Q: How does a small helical binder grip a surface crowded with glutamate and aspartate, with greasy and aromatic side chains scattered among them? That is the problem posed by this site on diphthamide biosynthesis protein 4 from Harpellales.

The target: MQNGQIDHYKTLGVDRLATFEEIKNRYRQLVLQLHPDKSQNLDTSAYEQVSNAWKVLKDANSRLRYDNEILNKGVKEDGIINENVDLEEMEFNQDTLDYTYGCRCSGNYIINEEDLERGVDIVGCDMCSLKIRVLYELNE

The starting binder, 84 residues long: NPPPSLKSMKKIMKLLIEIIEAMLKLAAARGDEKRREMYREEIRKLIKEMVAEAKKGGVDEKKLIKIVKRAMARIMIEAYKANQ

Modelled complex:
């Protein structure tokens, strides 16, 4: 969970799994409401946030990079990928539906079904700064 | 270990099918977090029932959990690929 970081999906009021069309429609609606020429309130912060969210989410490559950054729990800092971990090597927790892998620091790397659905592959430890790359190759 | 009960194996197979169906419904409910949480709860409940039946019938629950793990991963990864 990111603290202090603006969530572009929340800025546009759409789900993280929203389609491009949903994102585009919401952006258009908000721009019309917040445009300086149409608003008697000149609060440019909201307009800037909407514009920045669109800039990131309108392009498939930048959206993918953004999704990886926010779902990899603060990986924007230069981090060291400690190892590659096959998803088959991760433990499955039936109560949380999470995949977990133990870190050398006694913390855990955790990836859930939503992360898999978003294509997350770099996961940070919940207690230290180490990271792993999760490999999605299933034997079958 | 004693051989698994055939009665328990049939119940487990039915539960596995229900779990997979719920996983497919979870993936299909993109954008509906209320419905997605409902399916997550259904999956957890069905897994608990399957594990309980496995213990009762002498079936190796670790192998069943491995099947569930693989099914979830495959379904969610395929959903990711479909949305690219």
């Amino acid at each position: 969970m990111q603290n202090g970081q603006i969530d572009h999906y929340k800025t546009l009021g759409v789900d993280r799994l929203a389609t491009f069309e949903e994102i585009k429609n919401r952006y258009r609606q908000l721009v019309l409401q917040l445009h300086p020429d149409k608003s008697q309130n000149l609060d440019t912060s909201a307009y800037e946030q909407v514009s920045n969210a669109w800039k990131v989410l309108k392009d498939a490559n930048s959206r993918l990079r953004y999704d990886n950054e926010i779902l990899n729990k603060g990986v924007k800092e230069d981090g060291i990928i400690n190892e590659n971990v096959d998803l088959e090597e991760m433990e499955f927790n039936q109560d949380t539906l999470d995949y977990t892998y133990g870190c050398r620091c006694s913390g855990n790397y955790i990836i859930n079904e939503e992360d898999l659905e978003r294509g997350v592959d770099i996961v940070g430890c919940d207690m230290c700064s180490l990271k792993i790359r999760v490999l999605y190759e299933l034997n079958e | 270990n004693p051989p698994p009960s055939l009665k328990s194996m049939k119940k487990i197979m039915k539960l596995l099918i229900e779990i997979i169906e719920a996983m497919l419904k979870l993936a299909a409910a993109r954008g509906d977090e209320k419905r997605r949480e409902m399916y997550r709860e259904e999956i957890r409940k069905l897994i608990k029932e399957m594990v309980a039946e496995a213990k009762k019938g002498g079936v190796d629950e670790k192998k069943l959990i491995k099947i569930v793990k693989r099914a979830m991963a495959r379904i969610m990864i395929e959903a990711y690929k479909a949305n690219q």

A: Charged groups give up water when buried, so they need partners, while nonpolar patches need a close fit. All structures and binding effects here are computed, not measured. Each step alters the baseline, the best binder so far.

Q: What does Val51→Leu do? In the binder's second helix, the valine only grazes target Gln94.

A: Predicted binding is about the same. Leucine reaches far enough to pack against Gln94, but small shifts in packing elsewhere may offset that. The baseline keeps valine.

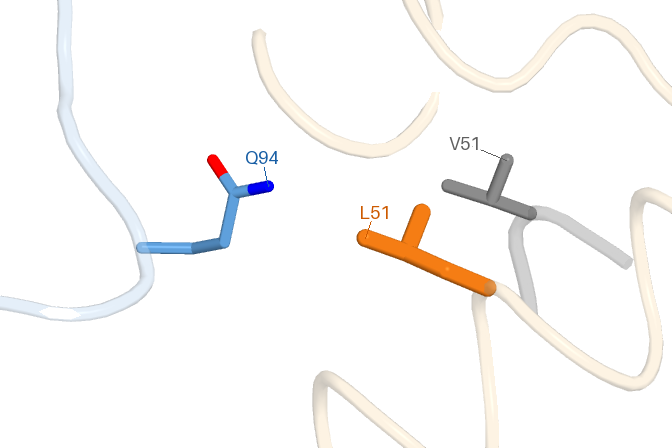
Val51→Leu beside target Gln94, with the old side chain gray, the new one orange and target residues blue. Only one of the repeated predictions is pictured each time, with dashes for its possible hydrogen bonds; the description keeps to bonds found in a majority of the models.

Q: And Met76→Arg? This third-helix methionine lies against target Glu113, Leu116 and Glu117.

A: It is expected to hurt and is dropped. Arginine keeps those neighbors and adds a salt bridge to Glu117. Perhaps that does not repay the cost of partly burying a charge beside Leu116.

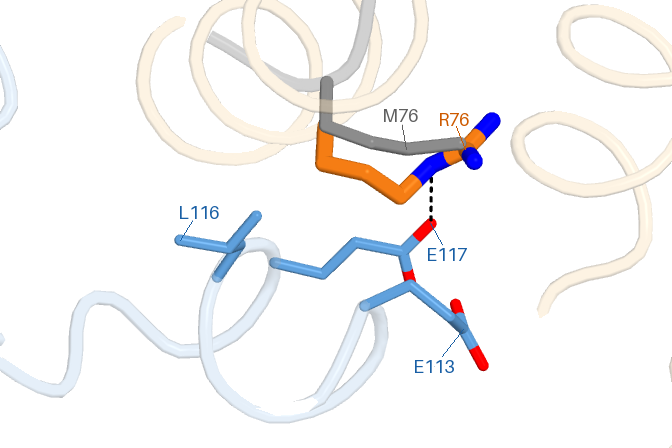
Met76→Arg with target Glu113, Leu116 and Glu117.

Q: What about Gly31→Arg/Val68→Ile/Ala73→Phe? The loop glycine brushes target Asp15 and Leu17; in the third helix, Val68 touches target Phe92 and Ala73 makes a backbone hydrogen bond to target Tyr99.

A: The calculation disfavors the set. Arg31 pairs with target Glu22, Ile68 stays on Phe92, and Phe73 keeps the backbone bond while reaching target Leu87, Leu116 and Tyr136. These added contacts do not explain the decline.

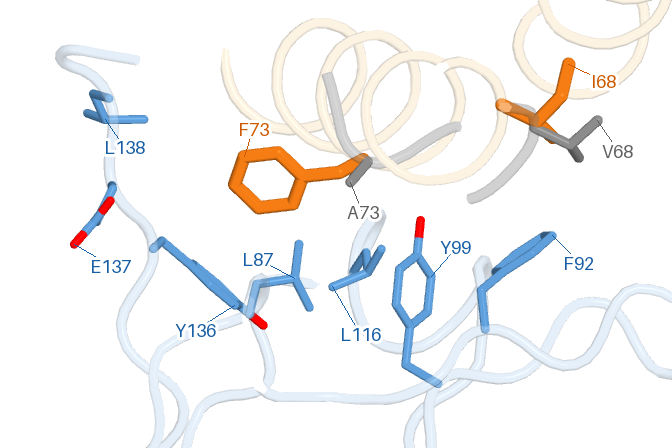
Ala73→Phe/Val68→Ile among target Leu87, Phe92, Tyr99, Leu116 and Tyr136.

Q: How does Ile47→Tyr/Met72→Gly fare? Ile47, in the second helix, rests on target Gln94, and Met72, in the third, on target Tyr99 and Glu113.

A: Predicted binding is much weaker, with no reliable placement of the binder. Glycine removes a packing side chain and tends to loosen helices, while tyrosine may crowd its neighbors. Either could be responsible.

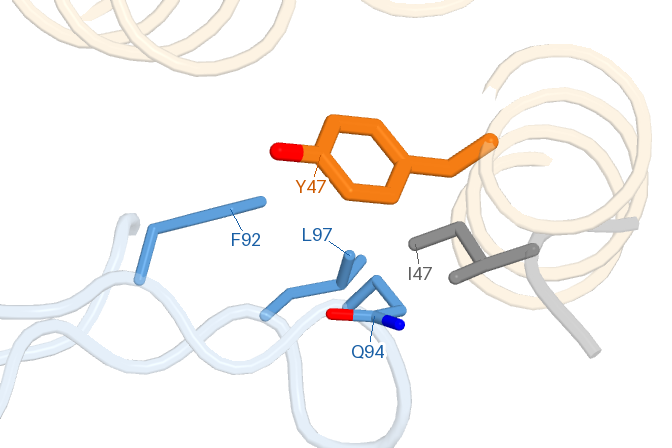
Ile47→Tyr near target Phe92, Gln94 and Leu97.

Q: Take Ile65→Phe/Arg74→Glu/Ile77→Val, all in the third helix. Ile65 touches target Gln94, Arg74 forms a salt bridge with target Glu140, and Ile77 meets target Tyr136.

A: This is computed to be unfavorable. Phe65 and Val77 keep those partners, but Glu74 loses the bridge and lies against target Leu138. Reversing a charge near an acid is a plausible cause, though it is not isolated.

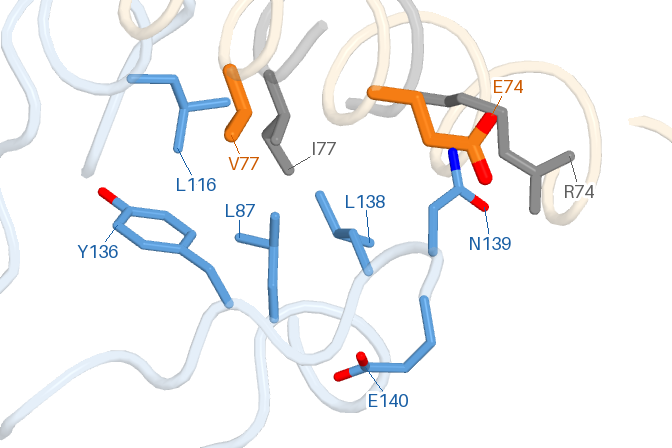
Ile77→Val/Arg74→Glu near target Tyr136, Leu138 and Glu140.

Q: What happens with Gly31→Gln/Arg40→Glu? Gly31 hardly touches the target, whereas second-helix Arg40 lies on target Leu97 and pairs with target Glu113.

A: The pair is predicted to be very harmful, and the binding geometry becomes uncertain. Glu40 would probably repel Glu113, although losing the flexible loop glycine could also matter.

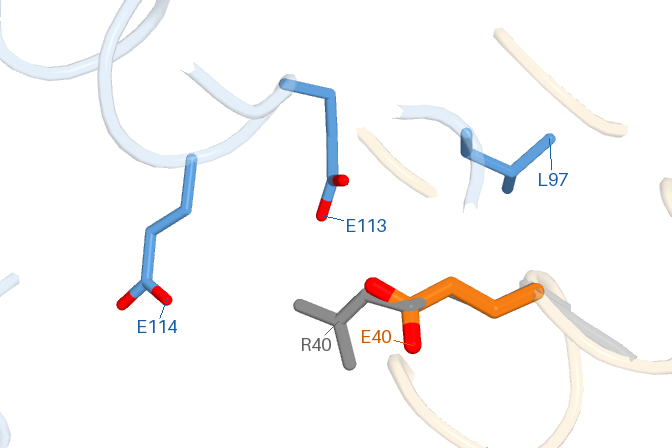
Arg40→Glu, laid onto the earlier design's pose, with target Leu97, Glu113 and Glu114.

Q: And Arg36→Ala/Ile43→Gln, in the second helix? Arg36 bridges to target Glu117, and Ile43 packs against target Leu97.

A: The calculation strongly disfavors it and finds no dependable pose. Alanine cannot form the bridge and glutamine is a polar substitute beside leucine, so both may contribute. The starting design remains the baseline.

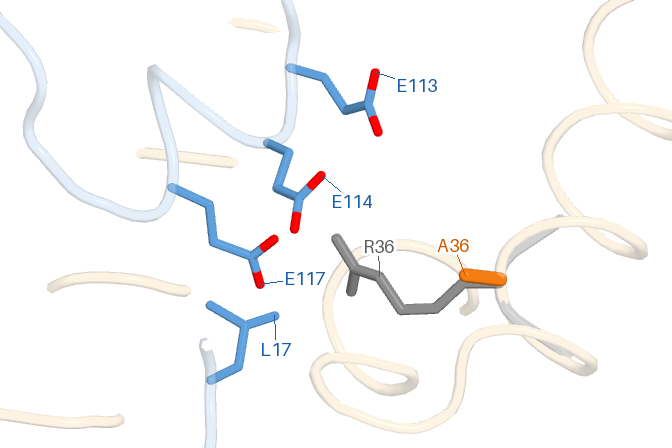
Arg36→Ala, laid onto the earlier design's pose, near target Leu17, Glu113, Glu114 and Glu117.

Q: What of Leu26→Tyr/Asn83→Gln? First-helix Leu26 touches target Glu113; Asn83, ending the third helix, has no lasting target contact.

A: This is expected to help, and it becomes the baseline. Tyr26 packs against Glu113 and hydrogen-bonds to it, while the longer Gln83 reaches the backbone of target Glu117. Both plausibly satisfy polar groups, so the credit cannot be divided.

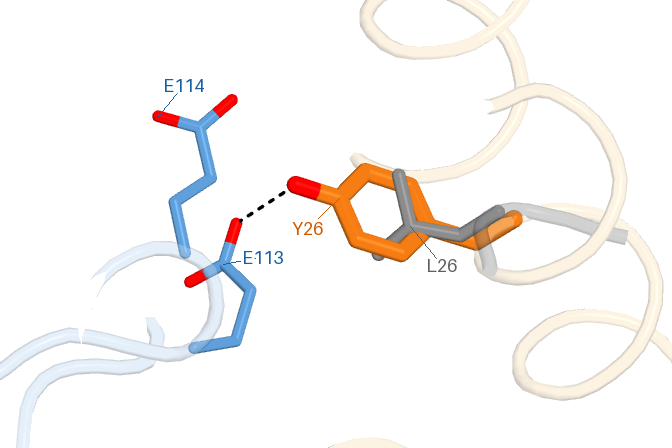
Leu26→Tyr beside target Glu113 and Glu114.

Q: How about Ile65→Thr/Arg70→Lys/Met72→Ala? In this baseline, Ile65 touches target Phe92 and Gln94, Arg70 pairs with target Glu88, and Met72 lies on target Glu113.

A: Predicted binding is far weaker, without a trustworthy pose. Lysine preserves the charge, so the loss of nonpolar bulk at 65 and 72 is the likelier explanation.

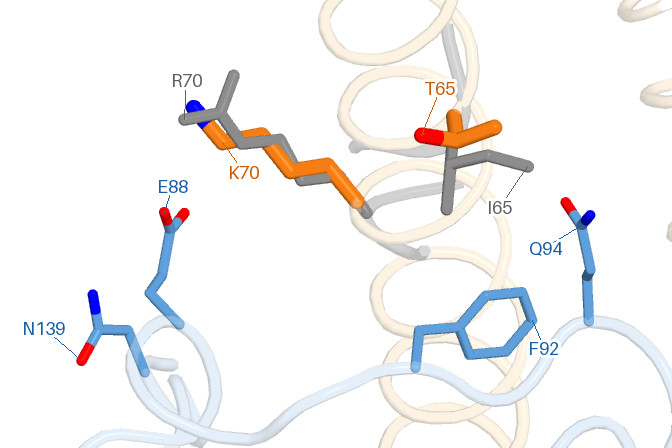
Arg70→Lys/Ile65→Thr near target Glu88, Phe92 and Gln94.

Q: What does Tyr80→Glu do? This third-helix ring covers target Glu117, Arg118 and Gly119.

A: The change is predicted to be harmful. Of those contacts, glutamate retains only Glu117, and binder Gln83 loses its hydrogen bond. A broad ring probably suits this spot better than an acid beside another acid.

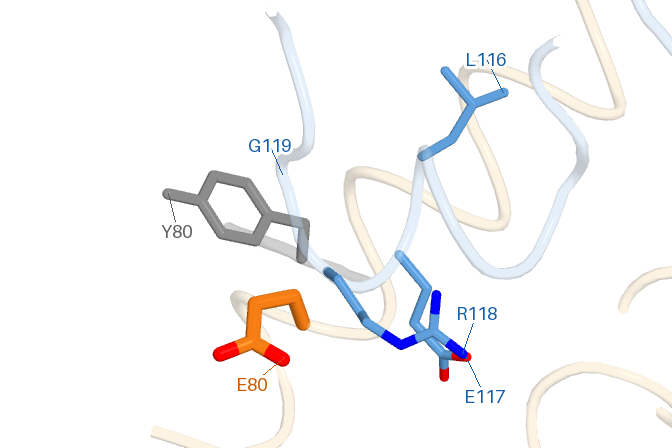
Tyr80→Glu with target Leu116, Glu117, Arg118 and Gly119.

Q: And Arg36→Lys, at the salt bridge to target Glu117?

A: It is predicted to be harmless, though no gain, so arginine stays. Lysine keeps the bridge while other contacts shuffle, suggesting that either long, positive side chain can serve.

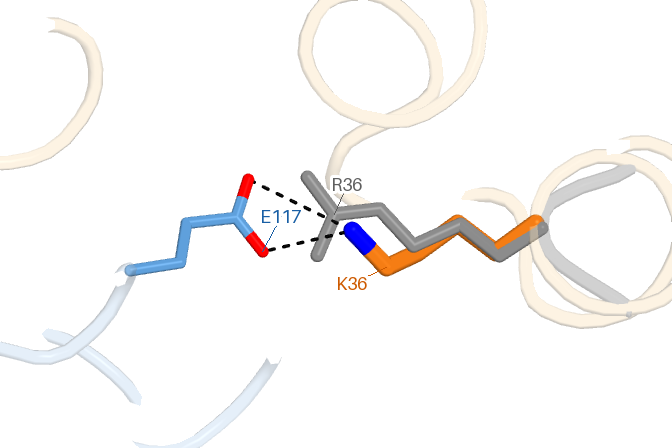
Arg36→Lys beside target Glu117, with the old binder laid onto the new pose.

Q: What about Tyr26→Phe/Arg30→Glu? Tyr26 hydrogen-bonds to target Glu113, and loop residue Arg30 now rests against target Glu117.

A: Together they are expected to hurt badly. Phe26 still packs but lacks the hydroxyl for that bond, Glu30 brings negative charge close to Glu117, and the Gln83 bond disappears. Lost bonding and repulsion may add up.

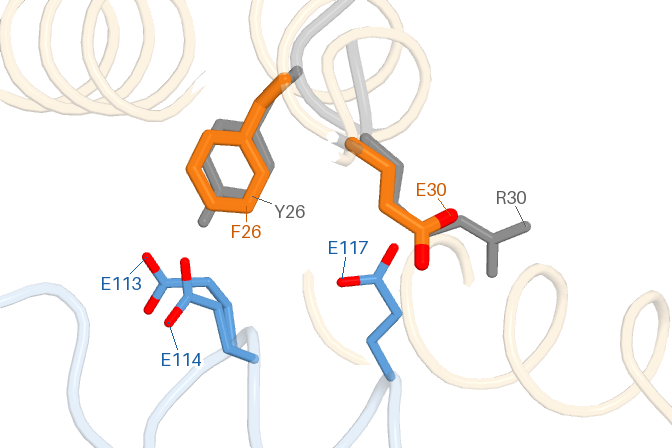
Tyr26→Phe/Arg30→Glu with target Glu113, Glu114 and Glu117.

Q: And Tyr26→Phe/Ile77→Asn? Besides Tyr26's bond to target Glu113, this involves Ile77, now against target Tyr136 and Leu138.

A: It is computed to be highly unfavorable. The bonds from binder positions 26 and 83 vanish again, and Asn77 only skims target Leu116 and Tyr136. Asparagine likely fits this nonpolar patch poorly. Phe26 features in both declines, but never alone.

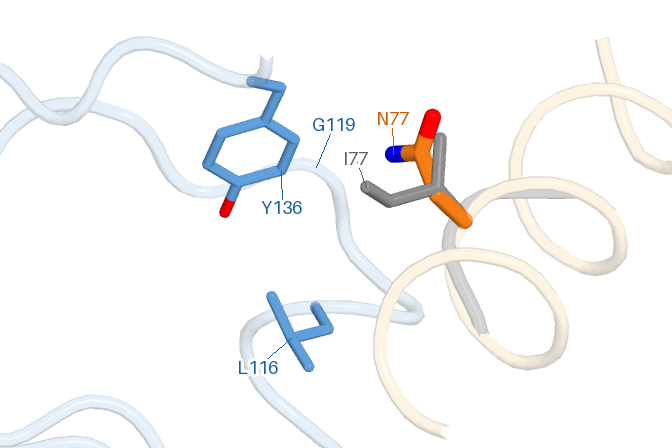
Ile77→Asn near target Leu116, Gly119 and Tyr136, with the old binder laid onto the new pose.

Q: How does Arg36→Ser compare, again at the bridge to target Glu117?

A: Predicted binding is much weaker. Serine makes no stable target contact, and the Gln83 bond is lost too. Since lysine is tolerated, this single change points to a need for positive charge with reach.

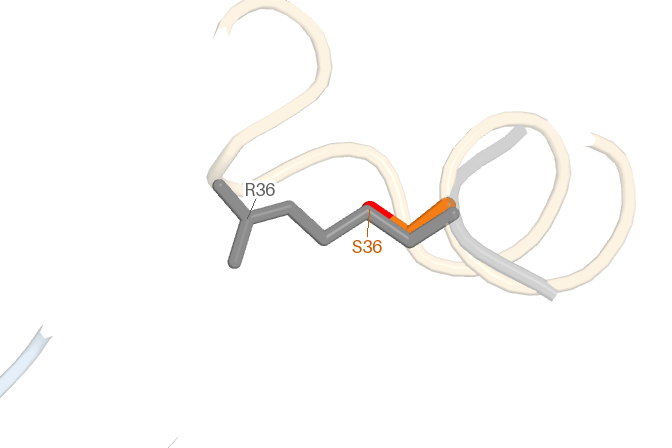
Arg36→Ser, with the old binder laid onto the new pose and no target residue close enough to draw.

Q: What does Met72→Leu do, where methionine packs against target Glu113?

A: The calculation favors it, and it joins the baseline. Leucine keeps Glu113 and also meets target Phe92. Its branched, less flexible side chain may fill the space better, consistent with the poor predictions for variants carrying glycine or alanine here.

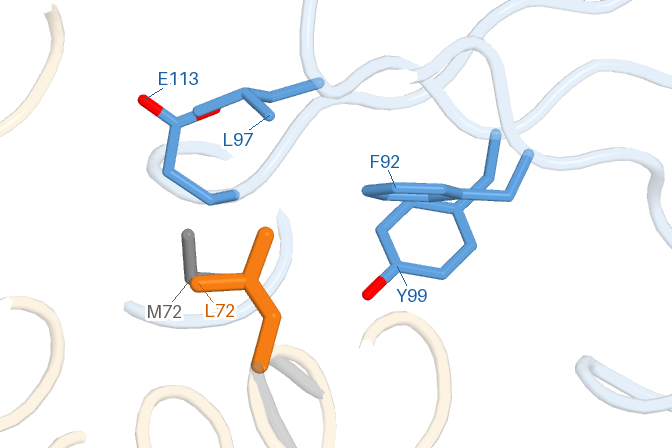
Met72→Leu among target Phe92, Leu97, Tyr99 and Glu113, with the old binder laid onto the new pose.

Q: Consider Arg30→Leu/Arg70→Lys/Gln84→Tyr. Arg30 touches target Glu117, Arg70 pairs with target Glu88, and the terminal Gln84 has no consistent partner.

A: The set is strongly disfavored by the calculation. Yet Leu30 still touches Glu117, Lys70 keeps the bridge, and Tyr84 reaches target Phe20, Lys58, Asp59 and Ala60, hydrogen-bonding to Arg63. The contacts leave this unexplained, though losing positive charge at 30 might matter.

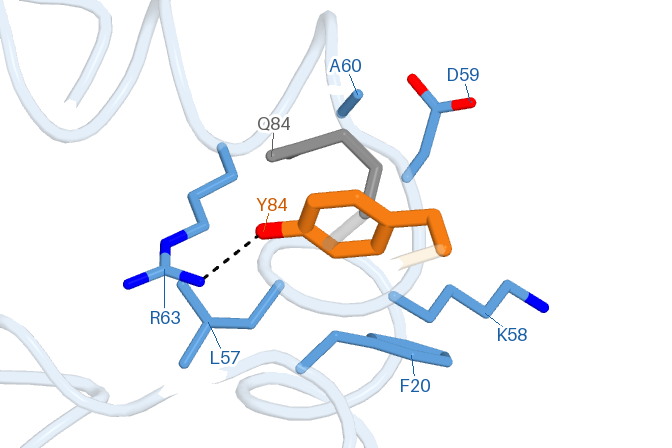
Gln84→Tyr near target Phe20, Lys58, Asp59, Ala60 and Arg63, with the old binder laid onto the new pose.

Q: What about Glu33→Arg/Met76→Phe/Tyr80→His? Second-helix Glu33 has no regular contact, Met76 lies on target Glu113, Leu116 and Glu117, and Tyr80 covers target Glu117, Arg118 and Gly119.

A: Predicted binding is stronger, making this the baseline. Arg33 grazes target Asp15, Phe76 packs on Glu113 and Glu117, and His80 keeps tyrosine's contacts while hydrogen-bonding to the Glu117 backbone. Binder Arg36 also gains target Glu114, and binder Ile77 gains Leu116. Better charge matching and fit may both contribute; no one change can claim the gain.

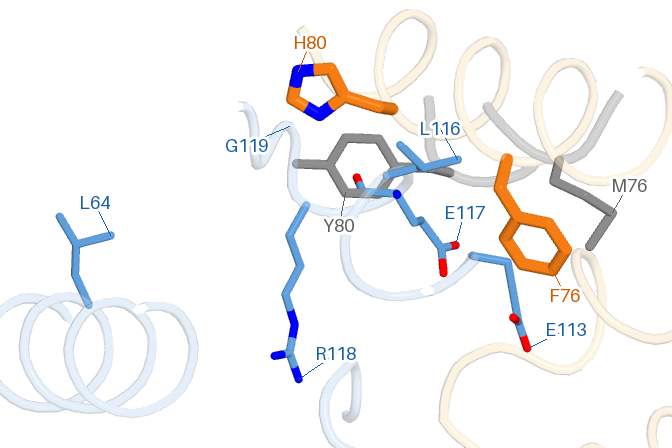
Tyr80→His/Met76→Phe with target Glu113, Leu116, Glu117, Arg118 and Gly119.

Q: And Ala27→Arg/Arg36→His/Phe76→Lys? First-helix Ala27 just reaches target Glu117, Arg36 bridges target Glu114 and Glu117, and Phe76 packs against target Glu113 and Glu117.

A: This is expected to hurt greatly, and no convincing pose emerges. Histidine is shorter and mostly neutral, while Lys76 introduces charge where arginine was already disfavored. Both are plausible causes, and Arg27 may crowd the site.

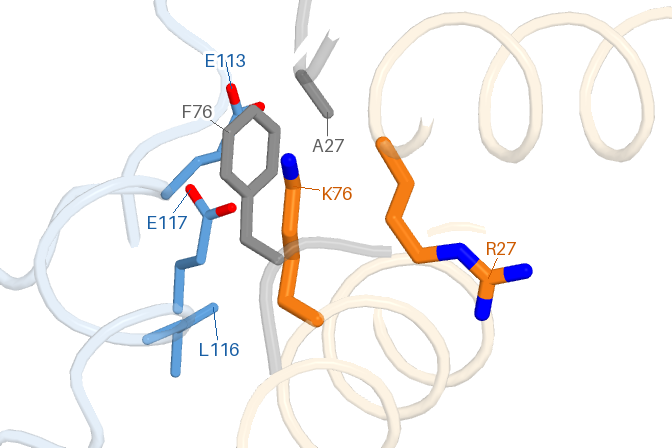
Phe76→Lys/Ala27→Arg near target Glu113, Leu116 and Glu117.

Q: Which design comes out best overall?

A: The one carrying Leu26→Tyr/Glu33→Arg/Met72→Leu/Met76→Phe/Tyr80→His/Asn83→Gln. Its predicted binding is far stronger than the starting design's, and its interface is modelled with confidence.

Its sequence: NPPPSLKSMKKIMKLLIEIIEAMLKYAAARGDRKRREMYREEIRKLIKEMVAEAKKGGVDEKKLIKIVKRALARIFIEAHKAQQ

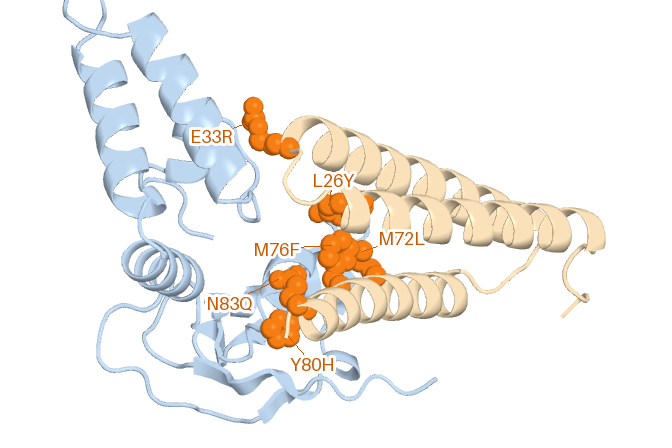
The whole final complex, target pale blue and binder pale orange, with side chains that differ from the start as orange spheres.

Q: So what does this target want from a binder?

A: The predictions favor long, positive side chains facing its acids. The clearest case is arginine or lysine at binder position 36, toward target Glu117. Binder Arg40, Arg70 and Arg74 pair with target Glu113, Glu88 and Glu140, though none is changed alone.

They also favor nonpolar packing, with binder Leu72 against target Phe92 and, on less direct evidence, Ile43 on target Leu97, Phe76 over target Glu113 and Glu117, and Ile77 on target Leu116, Tyr136 and Leu138. Rings that donate hydrogen bonds appear to suit 26 and 80, facing Glu113 and the Glu117 backbone. Binder Lys69 and Ala73, both bonded through their backbones to target Tyr99, remain in the best design.

The calculations argue against a short side chain at 36, positive charge at 76 and an acid at 80. Combined changes also caution against acids at 30, 40 and 74, and against small or polar replacements for the packing residues. An extra salt bridge or contact does not by itself ensure stronger predicted binding.